The target is a DUF5348 domain-containing protein from a bacterium of the family Alicyclobacillaceae, and the chain used here may be just one domain of it. The site is a patch of strands and adjoining loops, rich in aromatic side chains with a few charged ones among them. The binder is a nanobody.

Target sequence: MRTGNLRYDVQTSHWVFENQKEGCHSGEALEFKIGNRYVYGRLEFKTDWYVIFSDARFFLMPEWVYPVRIV

Starting nanobody: QVQLQESGGGLVQAGGSLRLSCAASGRTDSISIVGWFRQAPGKEREFVAAISLIFGITKYVDSVKGRFTISRDNSKNTVYLEMNSLKPEDTAVYYCGAATDINARPSNPDSYDYWGQGTQVTVSS

Backbone model:
């Protein structure tokens, strides 16, 4: 259980948790902080990156930094 | 339609503080992102800060990080820009903008669908 920031790395075209060298993979799951809650989301790459929550999906926009939690 | 009204501008000495408000009315449930921009005379409108109303995340231009804070009050459909440690370089007309597209680029003024009339902030040395 680790909290941190998910940032887009333009050099590798991957989303990177904190200072980790390897970016996240398509299909990888983590929890996104939305308000005061962490919500389970699965990363997917299909032309662009997006996150899938239960019944909704959102493109991950490179200009944002997303607070997340990894189990 | 969405209407935006800025308030809270004024004249302040360098080092001082101001709190700007951006009140939204109309179809406010359609707004995904609120951004603050500023425009000095003879310059283009410059990104200052933005908040996603969906994710609650924020973004700032480097020159204001640590000095400015964007926040929201959902019960009042209002977004705030708290400006501390103001410098003469912060002098500008400040505009709030609203984007309906959740995929809008927060730093790009062309991504915003609605704008307020602006509020003047003047920082004297």
């Amino acid at each position: 259980m680790r909290t941190g920031n998910l940032r887009y790395d333009v050099q590798t075209s991957h989303w990177v948790f904190e200072n980790q060298k390897e970016g996240c993979h398509s299909g990888e799951a983590l929890e996104f902080k939305i308000g005061n809650r962490y919500v389970y989301g699965r990363l997917e790459f299909k032309t662009d990156w997006y996150v899938i929550f239960s019944d909704a999906r959102f493109f991950l926009m490179p200009e944002w930094v997303y607070p997340v939690r990894i189990v | 339609q969405v209407q935006l009204q800025e308030s809270g501008g004024g004249l302040v000495q360098a080092g001082g503080s101001l709190r700007l408000s951006c009140a939204a009315s109309g179809r406010t449930d359609s707004i995904s992102i609120v951004g603050w921009f500023r425009q000095a005379p003879g310059k283009e409108r410059e990104f200052v800060a933005a908040i996603s109303l969906i994710f609650g995340i924020t973004k700032y231009v480097d020159s204001v990080k640590g000095r400015f804070t964007i926040s929201r009050d959902n019960s009042k459909n209002t977004v705030y820009l708290e400006m501390n440690s103001l410098k003469p370089e912060d002098t500008a007309v400040y505009y709030c903008g609203a984007a309906t597209d959740i995929n809008a680029r927060p730093s790009n003024p062309d991504s915003y669908d609605y704008w307020g009339q602006g509020t003047q902030v003047t920082v004297s040395s």

Residues are numbered sequentially along each chain, not by an antibody scheme. Every structure and outcome here is a model's prediction, and none has been checked by experiment.

At the outset, the binder's I33 in CDR1, S52, I57 and K59 in CDR2, and P106 in CDR3 gather around the target's W64. The binder's F55 lies in a hydrophobic patch nearby, while its I102 and N103 reach the target's F58, F59 and M61. The binder's R105 forms a salt bridge with the target's E63, to which S107 also hydrogen-bonds. Each mutant is made from the best design so far, the incumbent, and compared with it.

Given N103F in CDR3, the model expects greatly diminished binding. The asparagine rests against the target's F59 and M61, which might seem welcoming neighbours for an aromatic ring. With phenylalanine, though, the nanobody can no longer be placed reliably. Perhaps the ring is too bulky for the space.

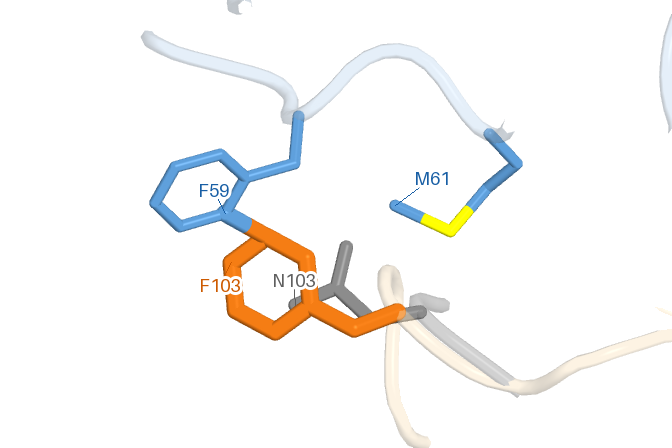
The N103F swap beside the target's F59 and M61, with the old side chain in gray, the new one in orange and target residues in blue. Throughout, dashed lines are the polar contacts of just the one model drawn; a bond that most other predictions lack is treated as absent in the text.

For the F55M mutant, predicted affinity falls steeply. This CDR2 phenylalanine sits among the target's I34, F53, F58 and Y66, and with methionine the model finds no convincing arrangement of the complex. Both side chains are hydrophobic, so I infer that this largely aromatic patch prefers a broad, rigid ring to a flexible chain.

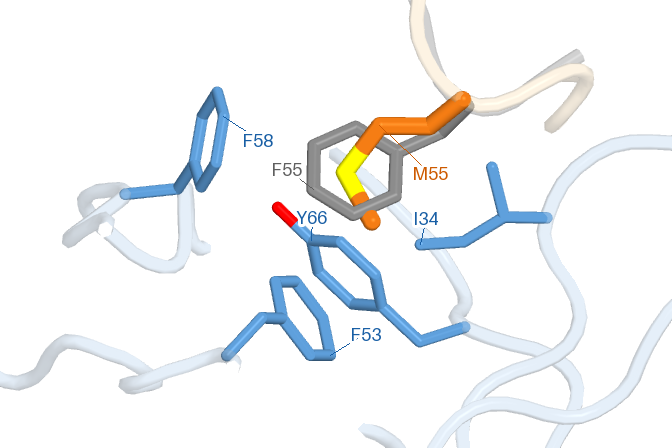
The F55M swap with the target's I34, F53, F58 and Y66.

Computed affinity after S32K stands above the incumbent's, and the lysine is carried forward. Neither the serine nor the lysine at this CDR1 position keeps up any contact with the target, so the interface offers no direct explanation for the gain.

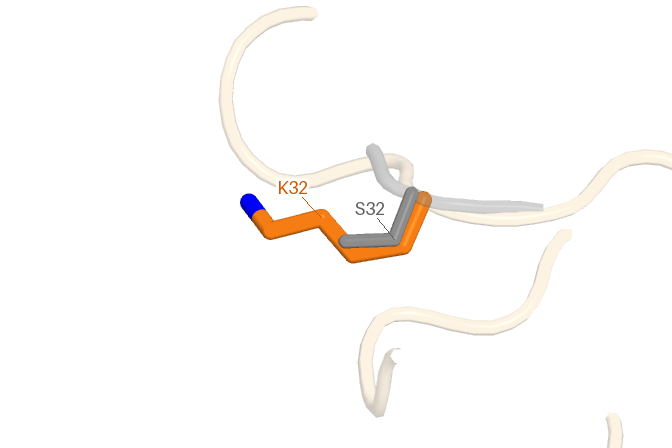
The S32K swap, with no target residue near enough to draw.

With I57A in CDR2, affinity is expected to increase, and this mutant becomes the incumbent. The isoleucine touches the target's W64, Y66 and P67; alanine keeps W64 and Y66 and lets go of P67. Around it, the binder's A50 now meets W64, F55 reaches the target's V51, and T58 makes a backbone-to-backbone hydrogen bond with the target's V65.

There are losses too. The binder's I54 and N103 ease away from the target's F58 and M61 respectively, and S107 gives up its backbone hydrogen bond to E63. My reading is that the smaller side chain lets CDR2 settle closer to the target, and that this outweighs what is surrendered.

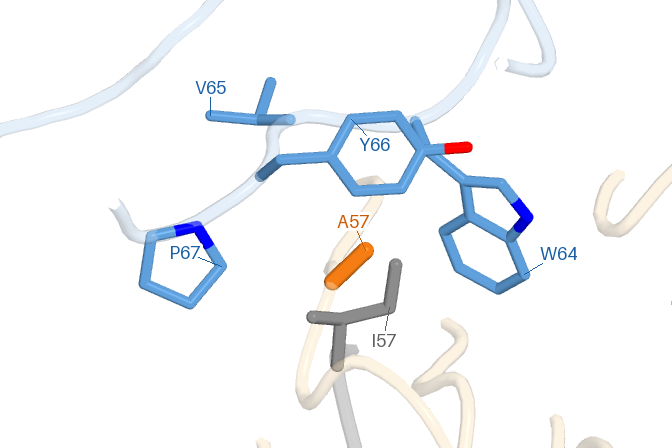
The I57A swap with the target's W64, V65, Y66 and P67.

With D29S, the binder's modelled hold on the target is essentially unchanged. This CDR1 position has no lasting contact as either aspartate or serine, which fits the small consequence of removing its charge. The incumbent keeps D29.

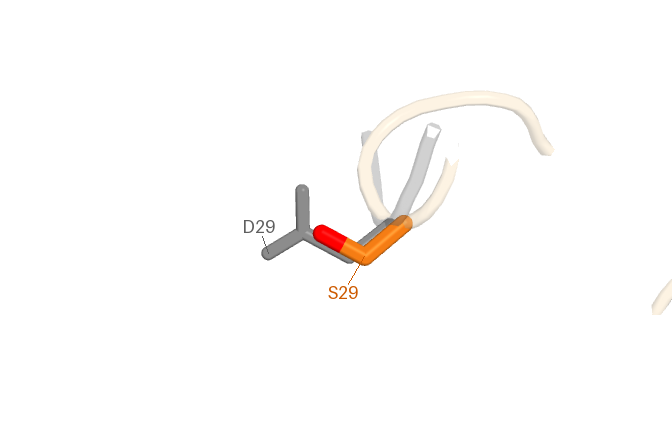
The D29S swap, with no target residue within drawing range.

For P106F in CDR3, the predicted verdict is a severely impaired binder. The proline nestles against the target's E63 and W64, whereas the phenylalanine mutant yields no trustworthy docked structure. Proline both restrains a backbone and offers a compact surface to a tryptophan ring, and the swap may spoil either role.

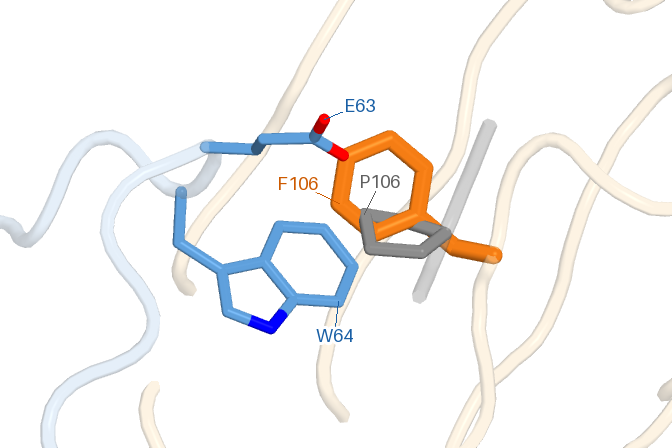
The P106F swap with the target's E63 and W64.

Given S107T, the model expects weaker binding. The CDR3 serine hydrogen-bonds to the target's E63, but threonine makes no persistent contact despite having a hydroxyl of its own. Its extra methyl may make the bonding geometry harder to reach. Serine stays.

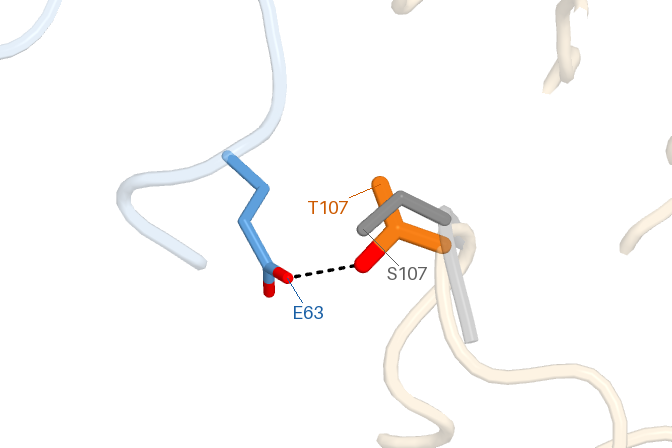
The S107T swap beside the target's E63.

For the I51F mutant, predicted affinity stays about level. Isoleucine at this CDR2 position only grazes the target's W64, and phenylalanine does the same. The added bulk apparently brings no useful surface to the interface, and the swap is not kept.

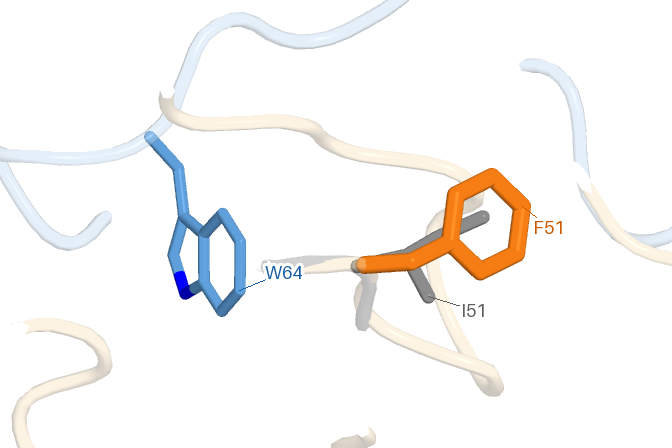
The I51F swap near the target's W64.

Modelled affinity after S52N is higher than the incumbent's, so asparagine joins K32 and A57 in the design. Both the old and new CDR2 side chains lie against the target's W64. The amide may cover the indole ring a little better, but no new partner appears to account for the improvement.

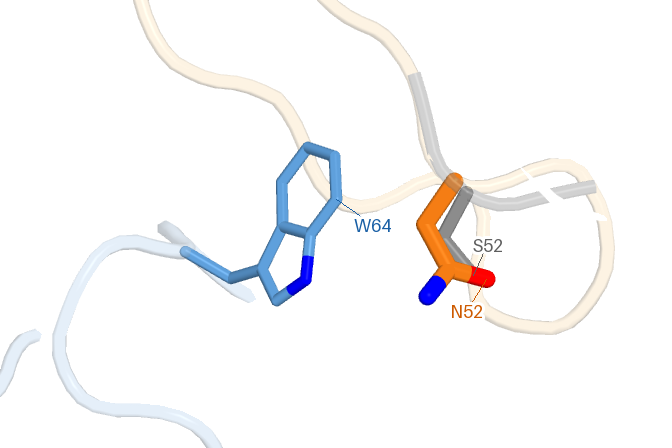
The S52N swap against the target's W64.

When F55L, I102M and N103G are made together, affinity is expected to drop sharply. By now the binder's F55 touches the target's F32, I34, V51, F53, F58 and Y66, of which leucine retains only F53, F58 and Y66. In CDR3, M102 meets the target's F58 just as isoleucine does, while glycine at 103 loses a faint contact with the target's F59 and still brushes M61. The S107 hydrogen bond to E63 also goes.

The poorer filling of the hydrophobic patch echoes F55M, but the loss cannot be pinned on any one of these swaps.

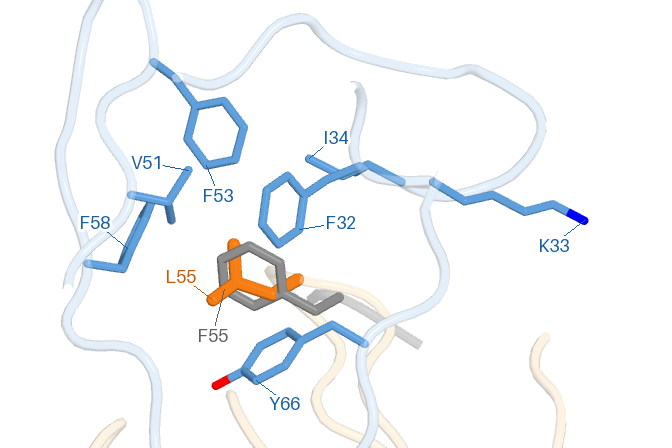
The F55L swap with the target's F32, K33, I34, V51, F53, F58 and Y66.

With A50L, the binder's predicted hold loosens drastically. This CDR2 alanine sits against the target's W64, and with leucine in its place the model cannot settle on a binding mode. A methyl group probably fills what room there is, so a larger side chain would crowd the tryptophan.

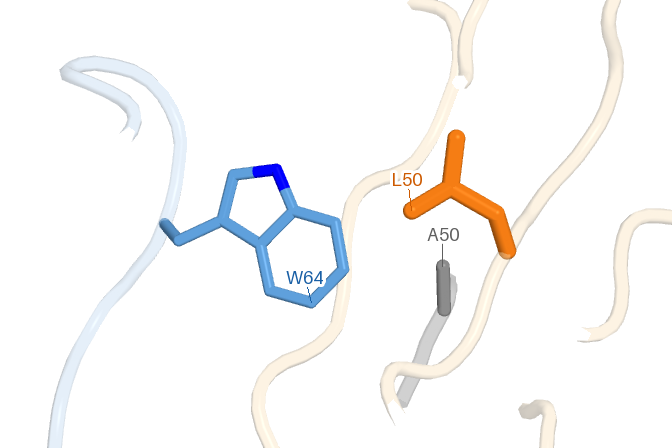
The A50L swap beside the target's W64.

The computed verdict on N103S is a poorer binder. In the incumbent the asparagine only skims the target's F59 and M61, and serine skims M61 alone. That is a thin explanation for the decline. Since phenylalanine also fares badly, asparagine may have the right size here, or may help shape CDR3.

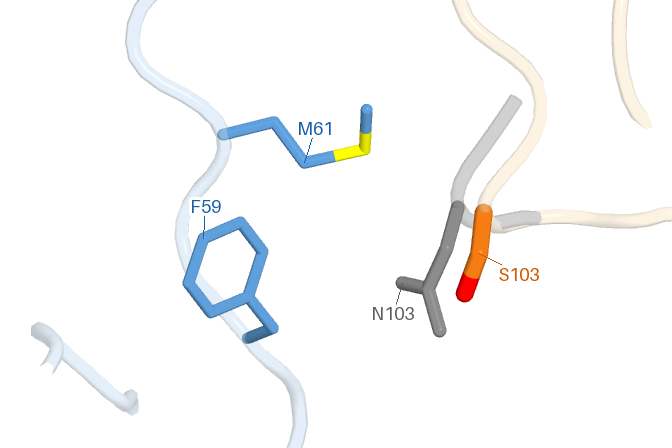
The N103S swap near the target's F59 and M61.

Given T58M in CDR2, the model expects diminished binding. The backbone hydrogen bond to the target's V65 survives, so the contacts do not account for the result. Threonine's branched side chain favors an extended backbone, and it may support this pairing better than methionine does.

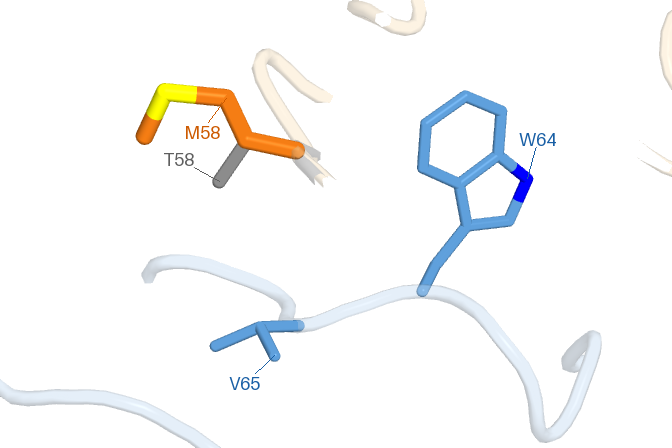
The T58M swap with the target's W64 and V65.

For S107T, tried again on an incumbent that now carries N52, predicted affinity stays roughly level. The hydrogen bond to the target's E63 disappears as before, and the binder's K59 also loses touch with E63. Evidently these contacts can go without a clear penalty in this background, which tempers the earlier result. Serine remains, having matched or beaten threonine each time.

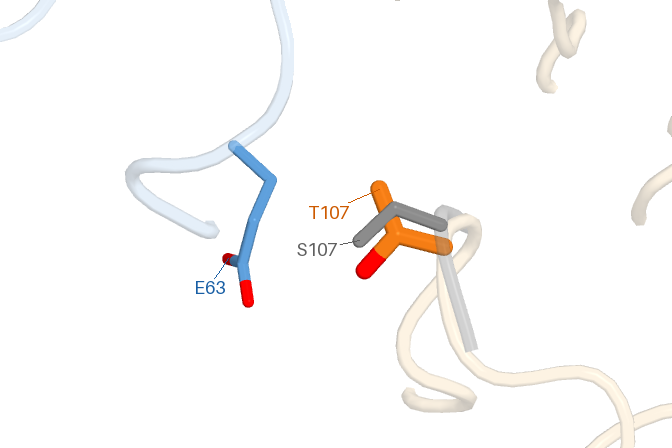
The S107T swap and the target's E63.

Predicted affinity after I54V, G56D and P109E together exceeds the incumbent's, and all three are carried forward. In CDR2, valine at 54 brushes the target's K33, I34 and G35 just as isoleucine does. Glycine at 56 has only a glancing contact with the target's P67, whereas aspartate lies against the target's K33 and forms a salt bridge with it. Position 109 in CDR3 stays clear of the interface either way.

The new charge pair is the most plausible source of the gain, although no mutant tests G56D alone.

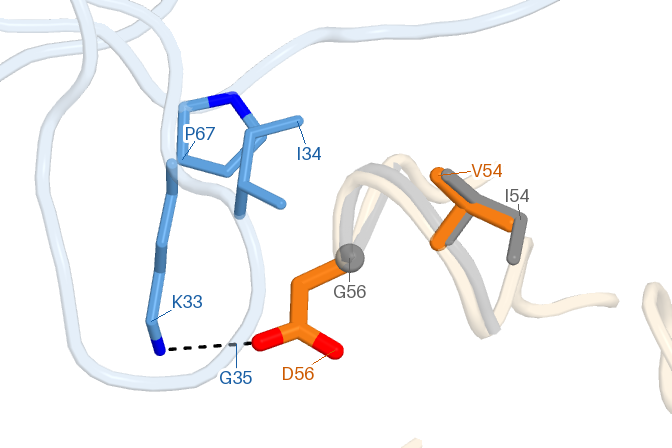
The G56D and I54V swaps with the target's K33, I34, G35 and P67.

With A57Y, affinity is expected to decrease dramatically. The alanine fits against the target's W64 and Y66, and tyrosine leaves the complex without a dependable structure. Alanine outperforms isoleucine here and tyrosine does very badly, which suggests that bulk at this position holds CDR2 away from the target.

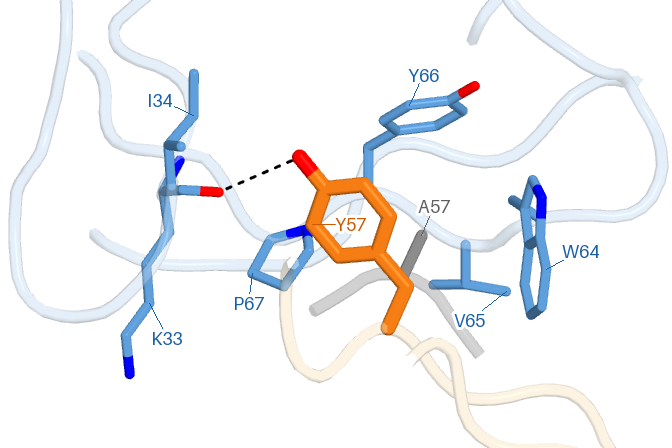
The A57Y swap with the target's K33, I34, W64, V65, Y66 and P67.

With V54Q, T58P and S107N combined, the modelled hold loosens. Glutamine at 54 trades light contact with the target's K33, I34 and G35 for packing against the target's F58. Proline at the binder's position 58 keeps a backbone hydrogen bond to V65 and also leans on that residue. However, asparagine at 107 loses the bond to the target's E63, and the binder's D56 no longer rests against K33. The added packing seems not to repay the losses, though the swaps cannot be judged separately.

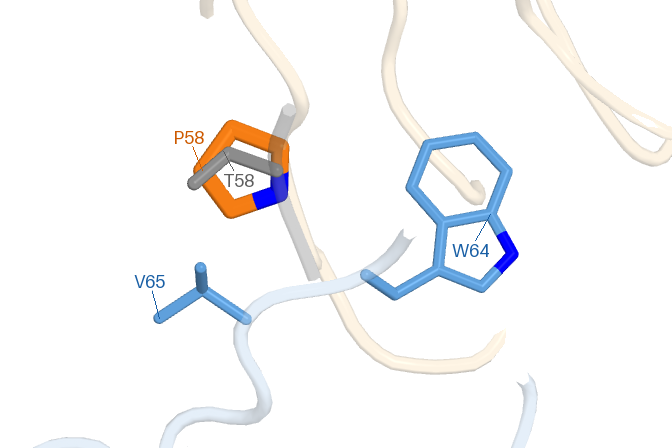
The T58P swap with the target's W64 and V65.

For P106R, the predicted verdict is a badly weakened binder. One might expect arginine to pair with the target's E63, but it holds no contact at all. The proline's packing against E63 and W64 is gone, as is the salt bridge from the neighbouring R105. With both phenylalanine and arginine faring so poorly, proline probably shapes this stretch of CDR3 to fit the target.

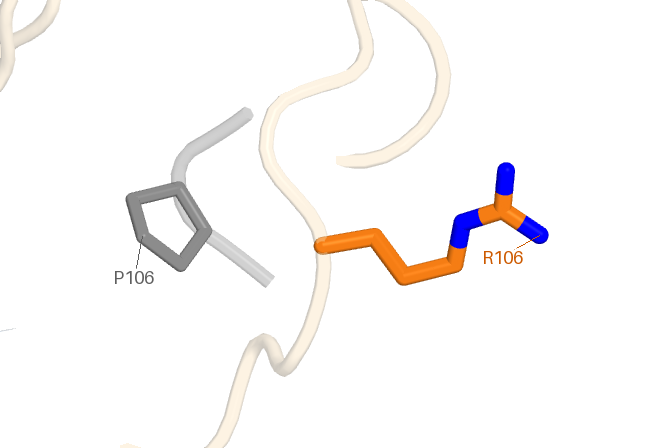
The P106R swap, with the old binder overlaid on the new pose and no target residue close enough to draw.

The best design overall carries S32K, S52N, I54V, G56D, I57A and P109E. It is predicted to bind far better than the starting nanobody, and the model is confident of its interface.

Final nanobody: QVQLQESGGGLVQAGGSLRLSCAASGRTDSIKIVGWFRQAPGKEREFVAAINLVFDATKYVDSVKGRFTISRDNSKNTVYLEMNSLKPEDTAVYYCGAATDINARPSNEDSYDYWGQGTQVTVSS

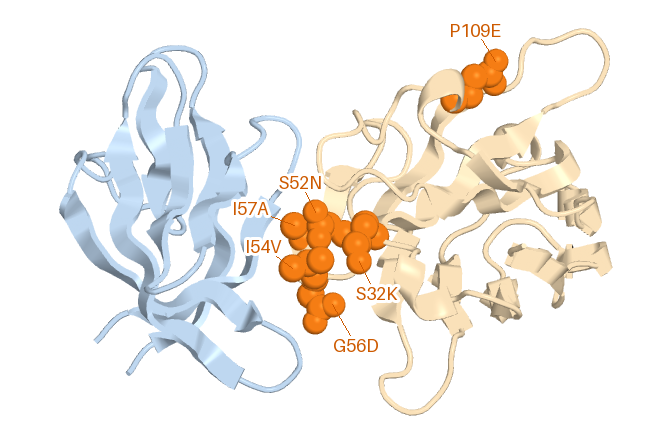
The whole final complex, with the target in pale blue, the binder in pale orange and the side chains that differ from the start as orange spheres.

What the predictions favor is a close fit around the target's W64, supplied by the binder's I33, A50, N52, A57, K59 and P106. They prefer alanine at 50 and 57, asparagine over serine at 52, and proline at 106. They also favor a phenylalanine at 55 to fill the patch made by the target's F32, I34, F53, F58 and Y66, with the binder's I102 covering F58 as well.

Around that core, the favored design pairs its T58 backbone with the target's V65 and answers the target's charges: D56 for K33, and R105 with the hydroxyl of S107 for E63. The evidence is qualified for D56, which arrives with other swaps, and for S107, whose bond matters inconsistently. K32 and N103 are also preferred, for reasons the contacts leave unclear.

The predictions argue against bulk at the binder's positions 50, 57 and 103, against replacing P106 or T58, and against exchanging the ring at 55 for a non-aromatic side chain. Although this site is rich in aromatics, adding a ring to the binder never improves predicted binding in these mutants, whereas making room at position 57 does.